User: The target is the HicB-like antitoxin of toxin-antitoxin system domain-containing protein, possibly just one domain of it.

Target sequence: MQFNIIIEKDEDGWFVASVPALPGCHTQAQGMDDLLERIHEAIELYIDVQGVPSSDMVRSFVGVQIIDVETS

Starting antibody Fv, numbered sequentially along each chain (H: heavy, L: light, target residues unprefixed): VH: EVKLEESGGGLVQPGGSMKLSCATSGFAFYIFDMDWVRQSPEKGLEWVAEIKDKDYNYATYYAESVKGRFTISRDDSKRRVYLQMNTLRAEDTGIYYCTGLDNLIPGFEYWGQGTLVTVSA VL: DVVMTQTPLSLPVSLGNQASISCRSSQSLVYSNGNNFLHWYLQKPGQSPKLLIYKASKRLSGVPDRFSGSGSGTDFTLKISRVEAEDLGVYFCSQSYQLPYTFGSGTKLEIK

A model of the two together, with the target as the first chain:
């Protein structure tokens, strides 16, 4: 089963991964290789405790866009 | 460097109130469930309260011995956790630690140094 | 509430010898895929507890490999293969399987 993950860097320099289909499933690491290993393990643990999500929570990946919006 | 620093402890009379604060830095606070754990010679380590992260709508949970008297809260913008303690009893005496859990490591990985609360007549 | 029972309560040991600490829970701590929500901490004098082993057998980063955890369900063991002076203190097991989270009463590891 495939899950989309979102990876962002916080103000303290930590990489943070979150899983949109699994609310509350996230972890952090100081390096990308460690993060990918950690989020894979976190997903497995989440599913062991909470079960597999319903199919309407899992979305096919298409892409990511960064959009600039002027705020005034 | 991960840092948790508790403050607000001290001496208080039974029936009194006190608010503990925990300042955190050096980790992604907003993805952690945050907890208070206390320690006394008589009861050892005792979980007190937990506040979940934003994805769980900051749900709160309490040990039965403190339910209705203590309120845990958090401010993600300030990276702080609080414990409001009302109607204090002698059995609430102990060292109060700020700690927390994430999804991967379901044990308490980070601990502050603790703040002493003494409830004595 | 899940009751966590540690034995022994005091464990005198000679440096370099093996130490073994038992923890028993009043109910199962394992989920169907084998994840045990049982953890081990060391508290050195004057310090906060520090996590050593999580999920029964996984060492936290920086924990020496002379520490090993084993067991599943209700019976768990922490072993220290060659005790060093820095290992002395009080060891606690705990569960995070369900609220309220609970701790054992501790095992004091001390020099014989």
């Amino acid at each position: 089963m495939q899950f989309n993950i979102i990876i962002e860097k916080d103000e303290d320099g930590w990489f943070v991964a979150s899983v949109p289909a699994l609310p509350g499933c996230h972890t952090q690491a100081q390096g990308m290789d460690d993060l990918l290993e950690r989020i894979h393990e976190a997903i497995e643990l989440y599913i062991d405790v909470q079960g597999v999500p319903s199919s309407d929570m899992v979305r096919s990946f298409v892409g990511v866009q960064i959009i600039d919006v002027e705020t005034s | 460097e991960v840092k948790l620093e508790e403050s607000g402890g001290g001496l208080v009379q039974p029936g009194g109130s006190m608010k503990l604060s925990c300042a955190t830095s050096g980790f992604a606070f907003y993805i952690f469930d945050m907890d208070w754990v206390r320690q006394s010679p008589e009861k050892g380590l005792e979980w007190v309260a937990e506040i979940k992260d934003k994805d769980y709508n900051y749900a709160t949970y309490y040990a039965e011995s403190v339910k209705g008297r203590f309120t845990i809260s958090r401010d993600d913008s300030k990276r702080r956790v609080y414990l409001q303690m009302n109607t204090l009893r002698a059995e609430d005496t102990g060292i109060y630690y700020c700690t927390g859990l994430d999804n991967l490591i379901p044990g308490f990985e980070y601990w502050g140094q603790g703040t002493l609360v003494t409830v004595s007549a | 509430d899940v009751v966590m029972t540690q034995t022994p309560l005091s464990l005198p040991v000679s440096l370099g010898n093996q130490a073994s600490i038992s923890c028993r829970s009043s109910q199962s701590l394992v989920y169907s895929n084998g994840n045990n929500f049982l953890h081990w901490y060391l508290q050195k004098p004057g310090q906060s507890p520090k996590l050593l082993i999580y999920k029964a057998s996984k060492r936290l980063s920086g924990v020496p490999d002379r520490f090993s955890g084993s067991g599943s369900g209700t019976d768990f063991t922490l072993k220290i293969s060659r005790v060093e002076a820095e290992d002395l203190g009080v060891y606690f097991c705990s569960q995070s399987y369900q609220l309220p989270y609970t701790f054992g009463s501790g095992t004091k590891l001390e020099i014989k």

Reply: Every structure and outcome here is a model's prediction, and none comes from an experiment.

User: The first round substitutes F to L at position H:27 and I to L at H:31, both in CDR-H1. H:F27 grazes D12, W14 and Q28, while H:I31 packs on strand residues V16, H26, T27 and Q28. Does this undermine what the starting design does well?

Reply: Yes, it is predicted to bind worse, and no reliable pose emerges. Leucine is as hydrophobic as isoleucine but branches differently, so shape may matter, though either substitution could be responsible.

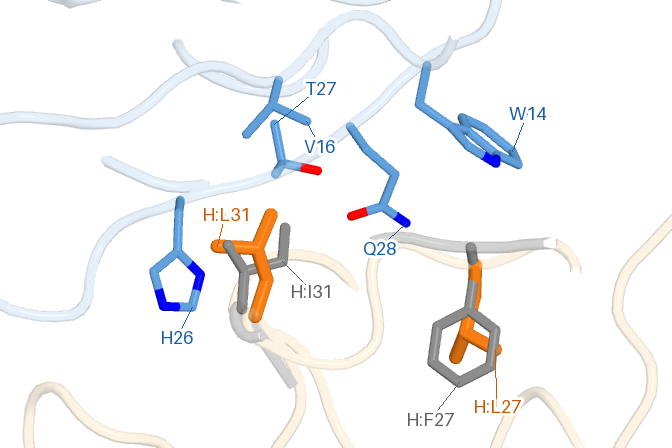
F to L at H:27 and I to L at H:31 near W14, V16 and Q28, with old side chains gray, new ones orange and target residues blue. Dashes in these pictures mark polar contacts in a single prediction; the discussion ignores those that don't recur across predictions.

User: Next, I to L at H:31 comes with L to I at H:104, in CDR-H3. H:L104 rests against helix residues R38, E41 and A42. How does recognition change?

Reply: Predicted recognition worsens, and the placement is uncertain. Both substitutions only move a branch point, suggesting that at least one site needs a close fit.

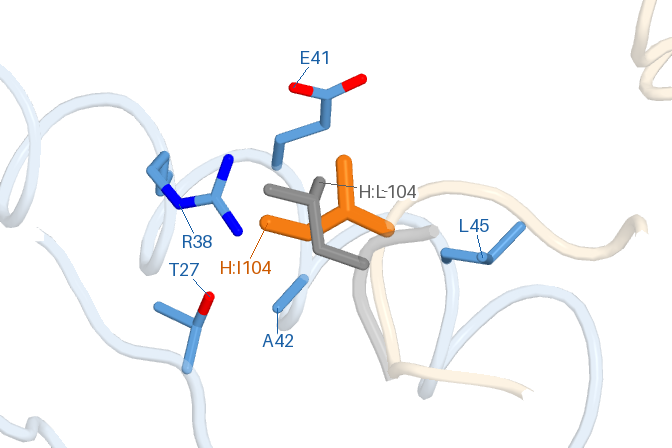
L to I at H:104 beside R38, E41 and A42.

User: Take A to R at H:28 and N to Y at L:33, in CDR-L1. H:A28 makes a backbone hydrogen bond to Q28, and L:N33 packs and hydrogen bonds with D48. Do we lose affinity?

Reply: Yes, predicted affinity falls, with no dependable pose. Both replacements are larger and might disturb the backbone bonds.

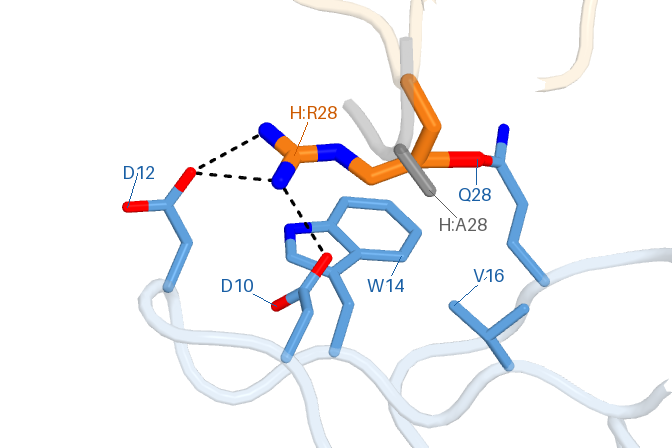
A to R at H:28 near D10, W14 and Q28.

User: Give a verdict on F to H at H:27 with I to R at H:31, the residues grazing and packing on the strands: tighter, looser or the same?

Reply: Much looser, by prediction, and the model cannot settle on a complex. A long, charged arginine may suit the patch around V16 poorly, but the histidine could contribute too.

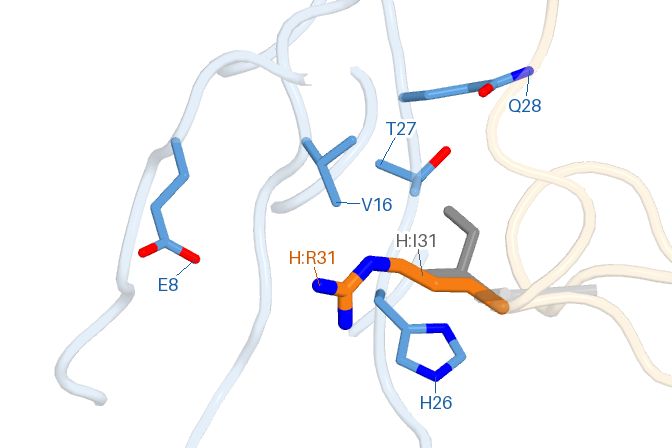
I to R at H:31 near V16, H26 and Q28, with the variant laid onto the parent's pose.

User: This round makes I to V at H:31, F to Y at H:32 and S to L at L:32. H:I31 lies on the strands, H:F32 packs on Q28, and L:S32 brushes D48. Is the interface undermined?

Reply: Yes, computed binding is weaker and the pose is doubtful. Valine offers less packing surface and leucine cannot hydrogen bond through its side chain, but neither effect is isolated.

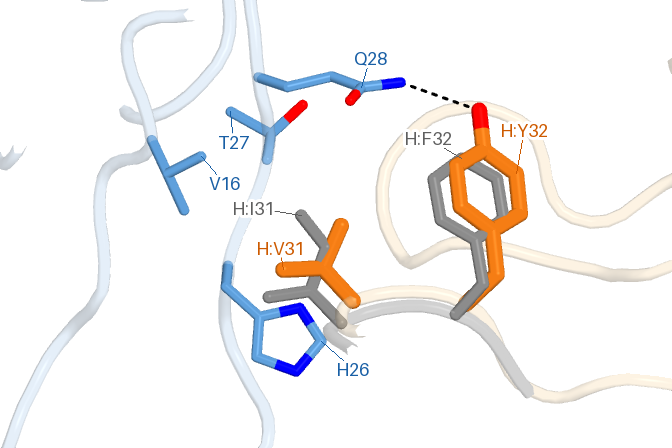
I to V at H:31 and F to Y at H:32 beside V16, H26 and Q28.

User: Consider G to L at H:26, Y to D at L:31 and K to R at L:55, in CDR-L2. The backbone of H:G26 bonds to W14, L:Y31 packs on D48 and V49, and L:K55 pairs with E41 and touches L45. What happens to recognition?

Reply: It worsens sharply in the prediction, leaving no trustworthy pose. Aspartate beside D48 could be repelled, and replacing glycine may strain CDR-H1.

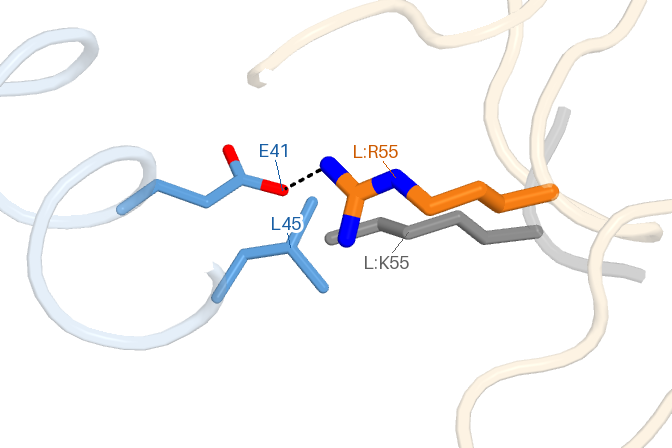
K to R at L:55 beside E41 and L45.

User: With A to S at H:28, whose backbone bonds to Q28, and Y to I at L:31, which covers D48 and V49, do we lose affinity?

Reply: Yes, affinity is expected to fall, and the binder has no clear placement. Losing the tyrosine's flat ring is one plausible cause.

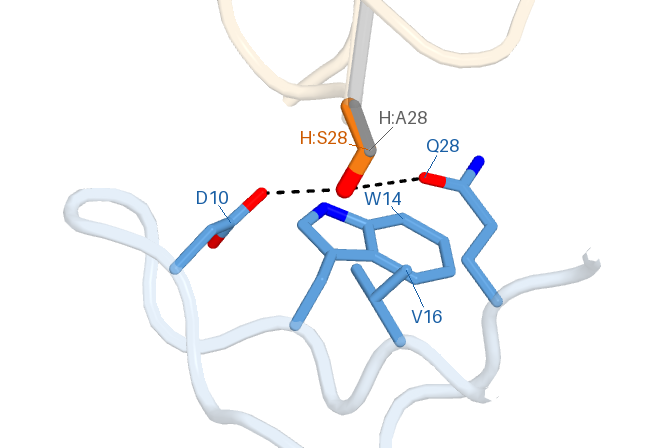
A to S at H:28 near W14, V16 and Q28.

User: What is the verdict on I to Y at H:31, against the strands, plus F to L at L:37, which packs on helix residues L45 and V49?

Reply: Far looser in the model, without a credible pose. Tyrosine may crowd the strands while leucine covers less of the helix. The starting design is still the parent.

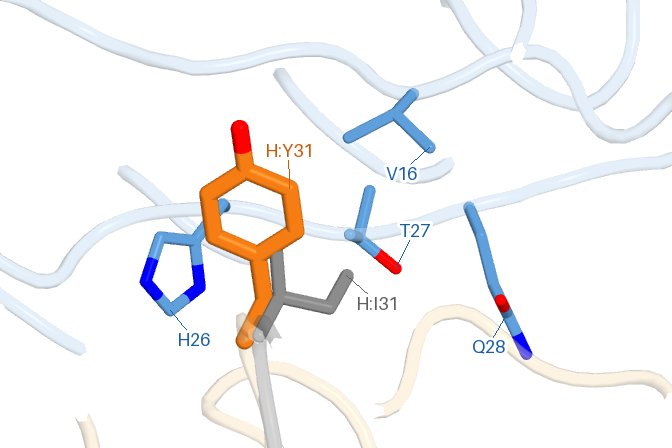
I to Y at H:31 near V16, H26 and T27, with the variant laid onto the parent's pose.

User: Now take Y to R at H:30 and D to E at H:102, in CDR-H3. H:Y30 only skims D10 and V16, and H:D102 skims T27 and R38. Does this undermine the parent's strengths?

Reply: No, it builds on them, with better predicted binding. H:R30 forms a salt bridge with E8, and H:E102 forms one with R38, probably because glutamate reaches farther than aspartate. H:A28 gains packing on Q28, while H:Y56 loses a hydrogen bond to Q50. The substitutions share the credit and both enter the parent.

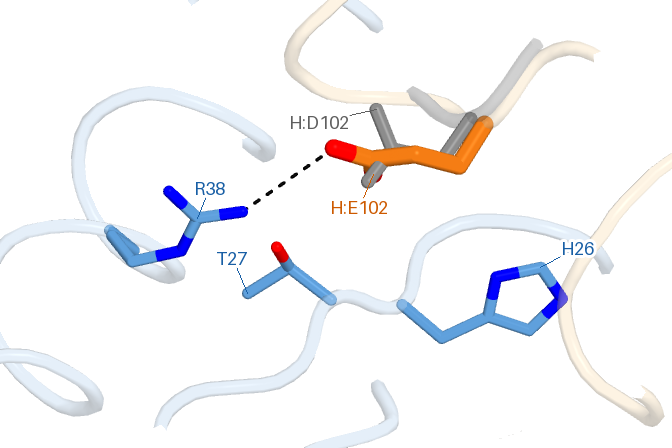
D to E at H:102 near H26, T27 and R38.

User: Next come I to R at H:31, Y to V at H:56, in CDR-H2, and N to Y at L:33. The old residues pack on H26 through Q28, on G24 and on D48, respectively, with L:N33 also hydrogen bonding there. How is recognition altered?

Reply: Modelled recognition is much worse, and no firm pose is found. H:R31 and L:Y33 each appeared in earlier weaker variants, so the valine need not be the cause.

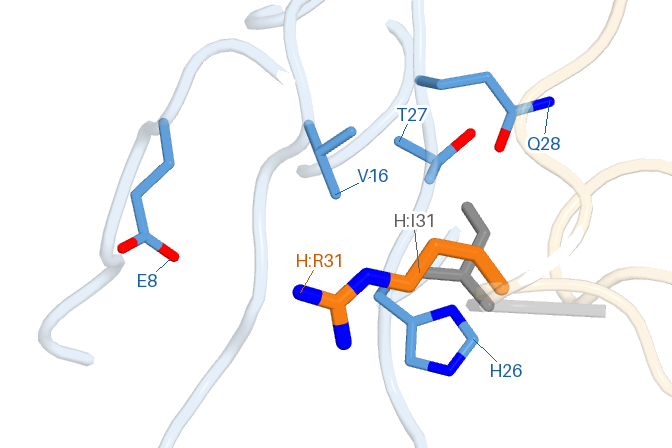
I to R at H:31 near E8, V16 and H26.

User: Suppose we make D to E at H:53 and N to F at H:103. H:D53 hydrogen bonds to H26 from CDR-H2, and H:N103 packs on C25 from CDR-H3. Do we lose affinity?

Reply: No, we gain predicted affinity. H:E53 keeps the bond to H26, and H:F103 packs on C25, A42, L45 and Y46. H:E102 also gains a hydrogen bond to T27 and H:Y110 one to Q28, while L:K55 loses its packing on L45. The ring probably fills a hydrophobic patch between loop and helix, though the glutamate may help too. Both are carried forward.

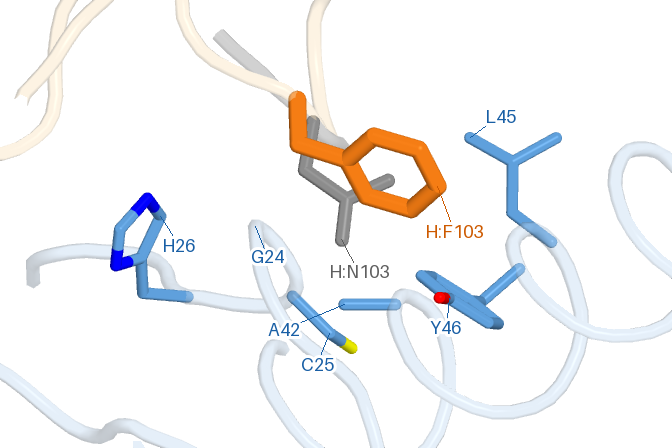
N to F at H:103 among C25, A42, L45 and Y46.

User: Give a verdict on R to K at H:30, Y to F at H:110 and Y to R at L:31. The old residues pair with E8, hydrogen bond to Q28 and pack on D48 and V49, respectively.

Reply: Much looser, as computed. H:K30 holds no steady contact, H:F110 lacks the hydroxyl and only brushes Q28, and L:R31 hardly reaches D48 or V49. L:S32 also loses a backbone bond to D48. These losses probably add up, and keeping the charge at H:30 does not keep the salt bridge.

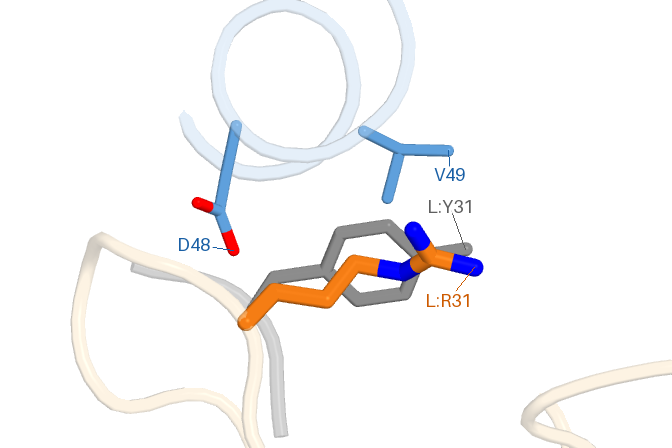
Y to R at L:31 beside D48 and V49.

User: Here are G to T at H:26, D to Y at H:55 and N to F at L:35. H:G26 bonds through its backbone to D12 and W14. H:D55 packs on the P23 and G24 loop, bonding to G24's backbone. L:N35 touches L45 and hydrogen bonds to D48. Do these undermine the parent?

Reply: Yes, predicted binding drops steeply and the pose is unresolved. Each substitution adds bulk at a hydrogen bonding site, which may leave too little room.

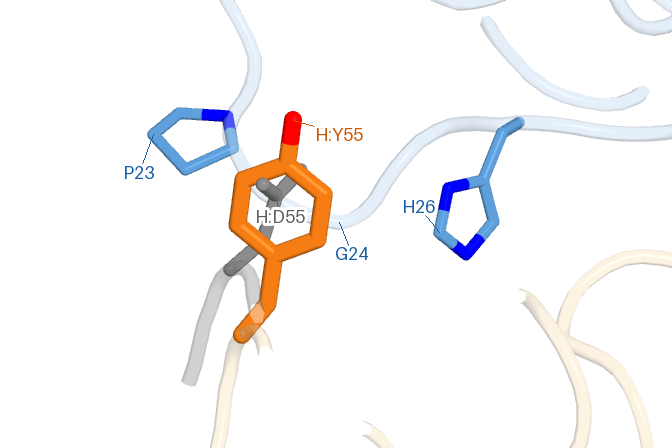
D to Y at H:55 near P23, G24 and H26.

User: How does recognition change with I to L at H:31, F to N at H:103 and Y to N at L:31? These residues pack on the strands, the patch around Y46, and D48 and V49, respectively.

Reply: It is predicted to worsen greatly, with no convincing placement. Removing both aromatic rings likely costs packing, and leucine at H:31 has accompanied losses before.

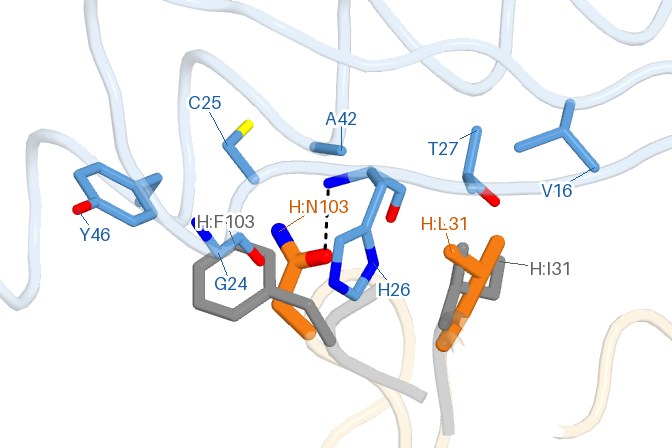
F to N at H:103 and I to L at H:31 near V16, C25, A42 and Y46.

User: If we make Y to N at L:31, which packs on D48 and V49, and K to L at L:55, which now just grazes L45, do we lose affinity?

Reply: Yes, computed affinity falls. L:L55 packs on L45 and L:N33 gains a bond to D48's backbone, but L:N31 makes only glancing contact. L:S32 loses its bonds to D48, and H:F103 loses contact with C25. The tyrosine may help seat CDR-L1 on the helix.

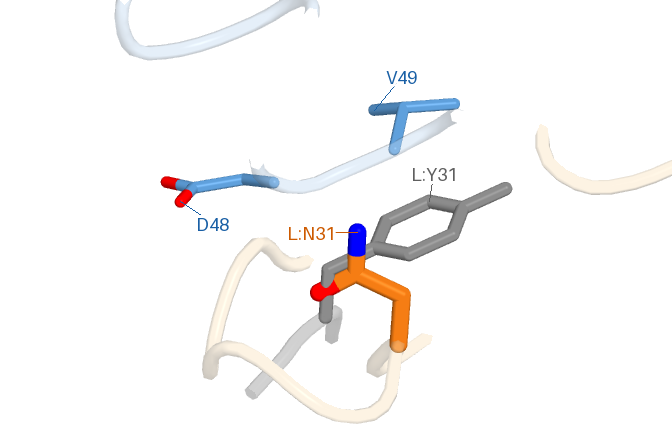
Y to N at L:31 beside D48 and V49.

User: What is the verdict on A to L at H:28, I to H at H:31 and N to Y at L:35? H:A28 packs and bonds with Q28, H:I31 covers the strands, and L:N35 touches L45 and bonds to D48.

Reply: Far looser by prediction, and the complex cannot be placed reliably. Crowding at the strands or the helix could explain it.

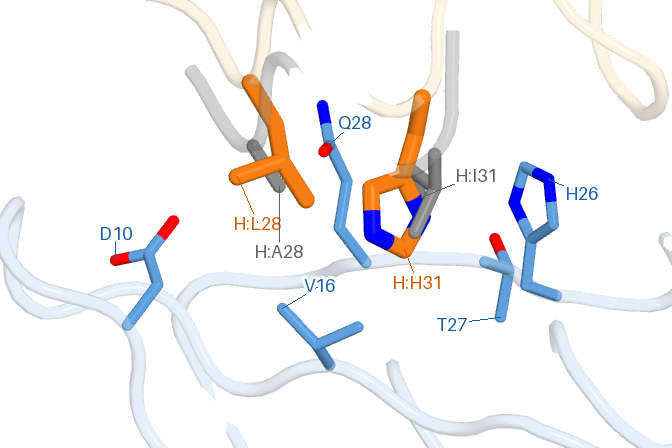
A to L at H:28 and I to H at H:31 near V16, H26 and Q28.

User: Take D to S at H:55 and N to R at L:33. H:D55 packs on P23 and G24 and bonds to G24's backbone, while L:N33 packs on D48 and bonds to it through its own backbone. Is the parent undermined?

Reply: No, predicted binding keeps pace. H:S55 retains the bond to G24 without the packing, and L:R33 makes the same contacts as asparagine, with no salt bridge. Preserving those bonds may be enough. The parent stays unchanged.

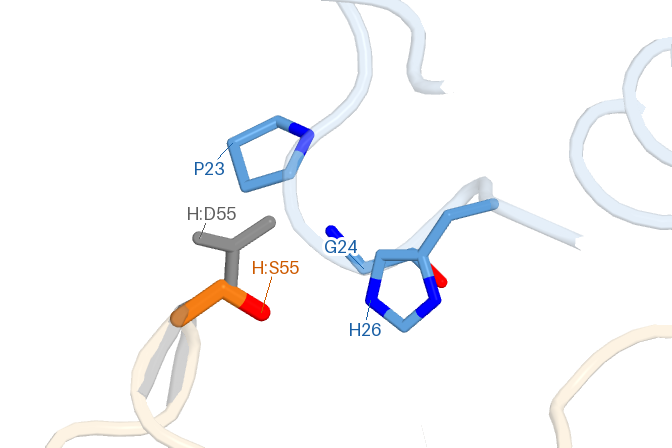
D to S at H:55 near P23, G24 and H26.

User: Now combine D to S at H:55 and N to R at L:33 with Y to L at H:56, where the tyrosine packs on G24. How does recognition change?

Reply: Predicted recognition improves, and all three are kept. H:L56 packs on P23 and G24, H:S55 bonds to H26 as well as G24's backbone, and L:R33 holds its contacts with D48. Only the leucine distinguishes this round from the previous one, so it earns the credit in this setting, perhaps by covering the proline that serine leaves free.

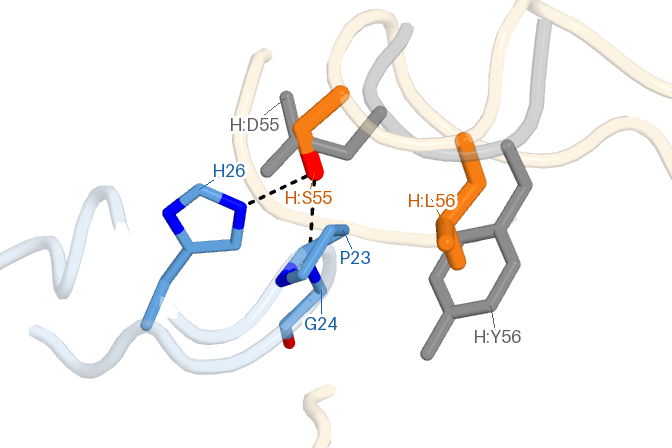
D to S at H:55 and Y to L at H:56 beside P23, G24 and H26.

User: Which design is best overall?

Reply: The one from that round. It is predicted to bind far better than the start, with moderate confidence in its interface.

Final sequence: VH: EVKLEESGGGLVQPGGSMKLSCATSGFAFRIFDMDWVRQSPEKGLEWVAEIKEKSLNYATYYAESVKGRFTISRDDSKRRVYLQMNTLRAEDTGIYYCTGLEFLIPGFEYWGQGTLVTVSA VL: DVVMTQTPLSLPVSLGNQASISCRSSQSLVYSRGNNFLHWYLQKPGQSPKLLIYKASKRLSGVPDRFSGSGSGTDFTLKISRVEAEDLGVYFCSQSYQLPYTFGSGTKLEIK

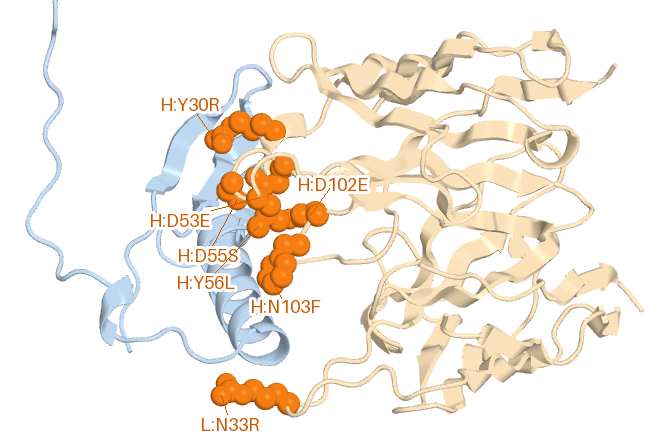
The final complex, with the target pale blue, the binder pale orange and side chains that differ from the start as orange spheres.

User: What does this target want from a binder?

Reply: The predictions favor hydrophobic packing flanked by complementary charges. On the strands, they favor isoleucine at H:31, phenylalanine at H:32, and small residues at H:26 and H:28, whose backbones bond to W14 and Q28. On the helix, they favor phenylalanine at H:103 and L:37, leucine at H:104 and tyrosine at L:31, with L:S32 and L:N35 bonding to D48 and either asparagine or arginine at L:33.

The preferred charges are arginine at H:30 for E8 and glutamate at H:102 for R38, while framework residue H:R79 pairs with D12. From P23 to H26, leucine at H:56 supplies packing, and serine at H:55 and glutamate at H:53 supply hydrogen bonds.

The predictions argue against replacing H:I31 or L:Y31, even conservatively, and against adding bulk at H:26 and H:28 or aromatic rings at H:55, L:33 and L:35. Those substitutions always came with others, so each warning is an inference.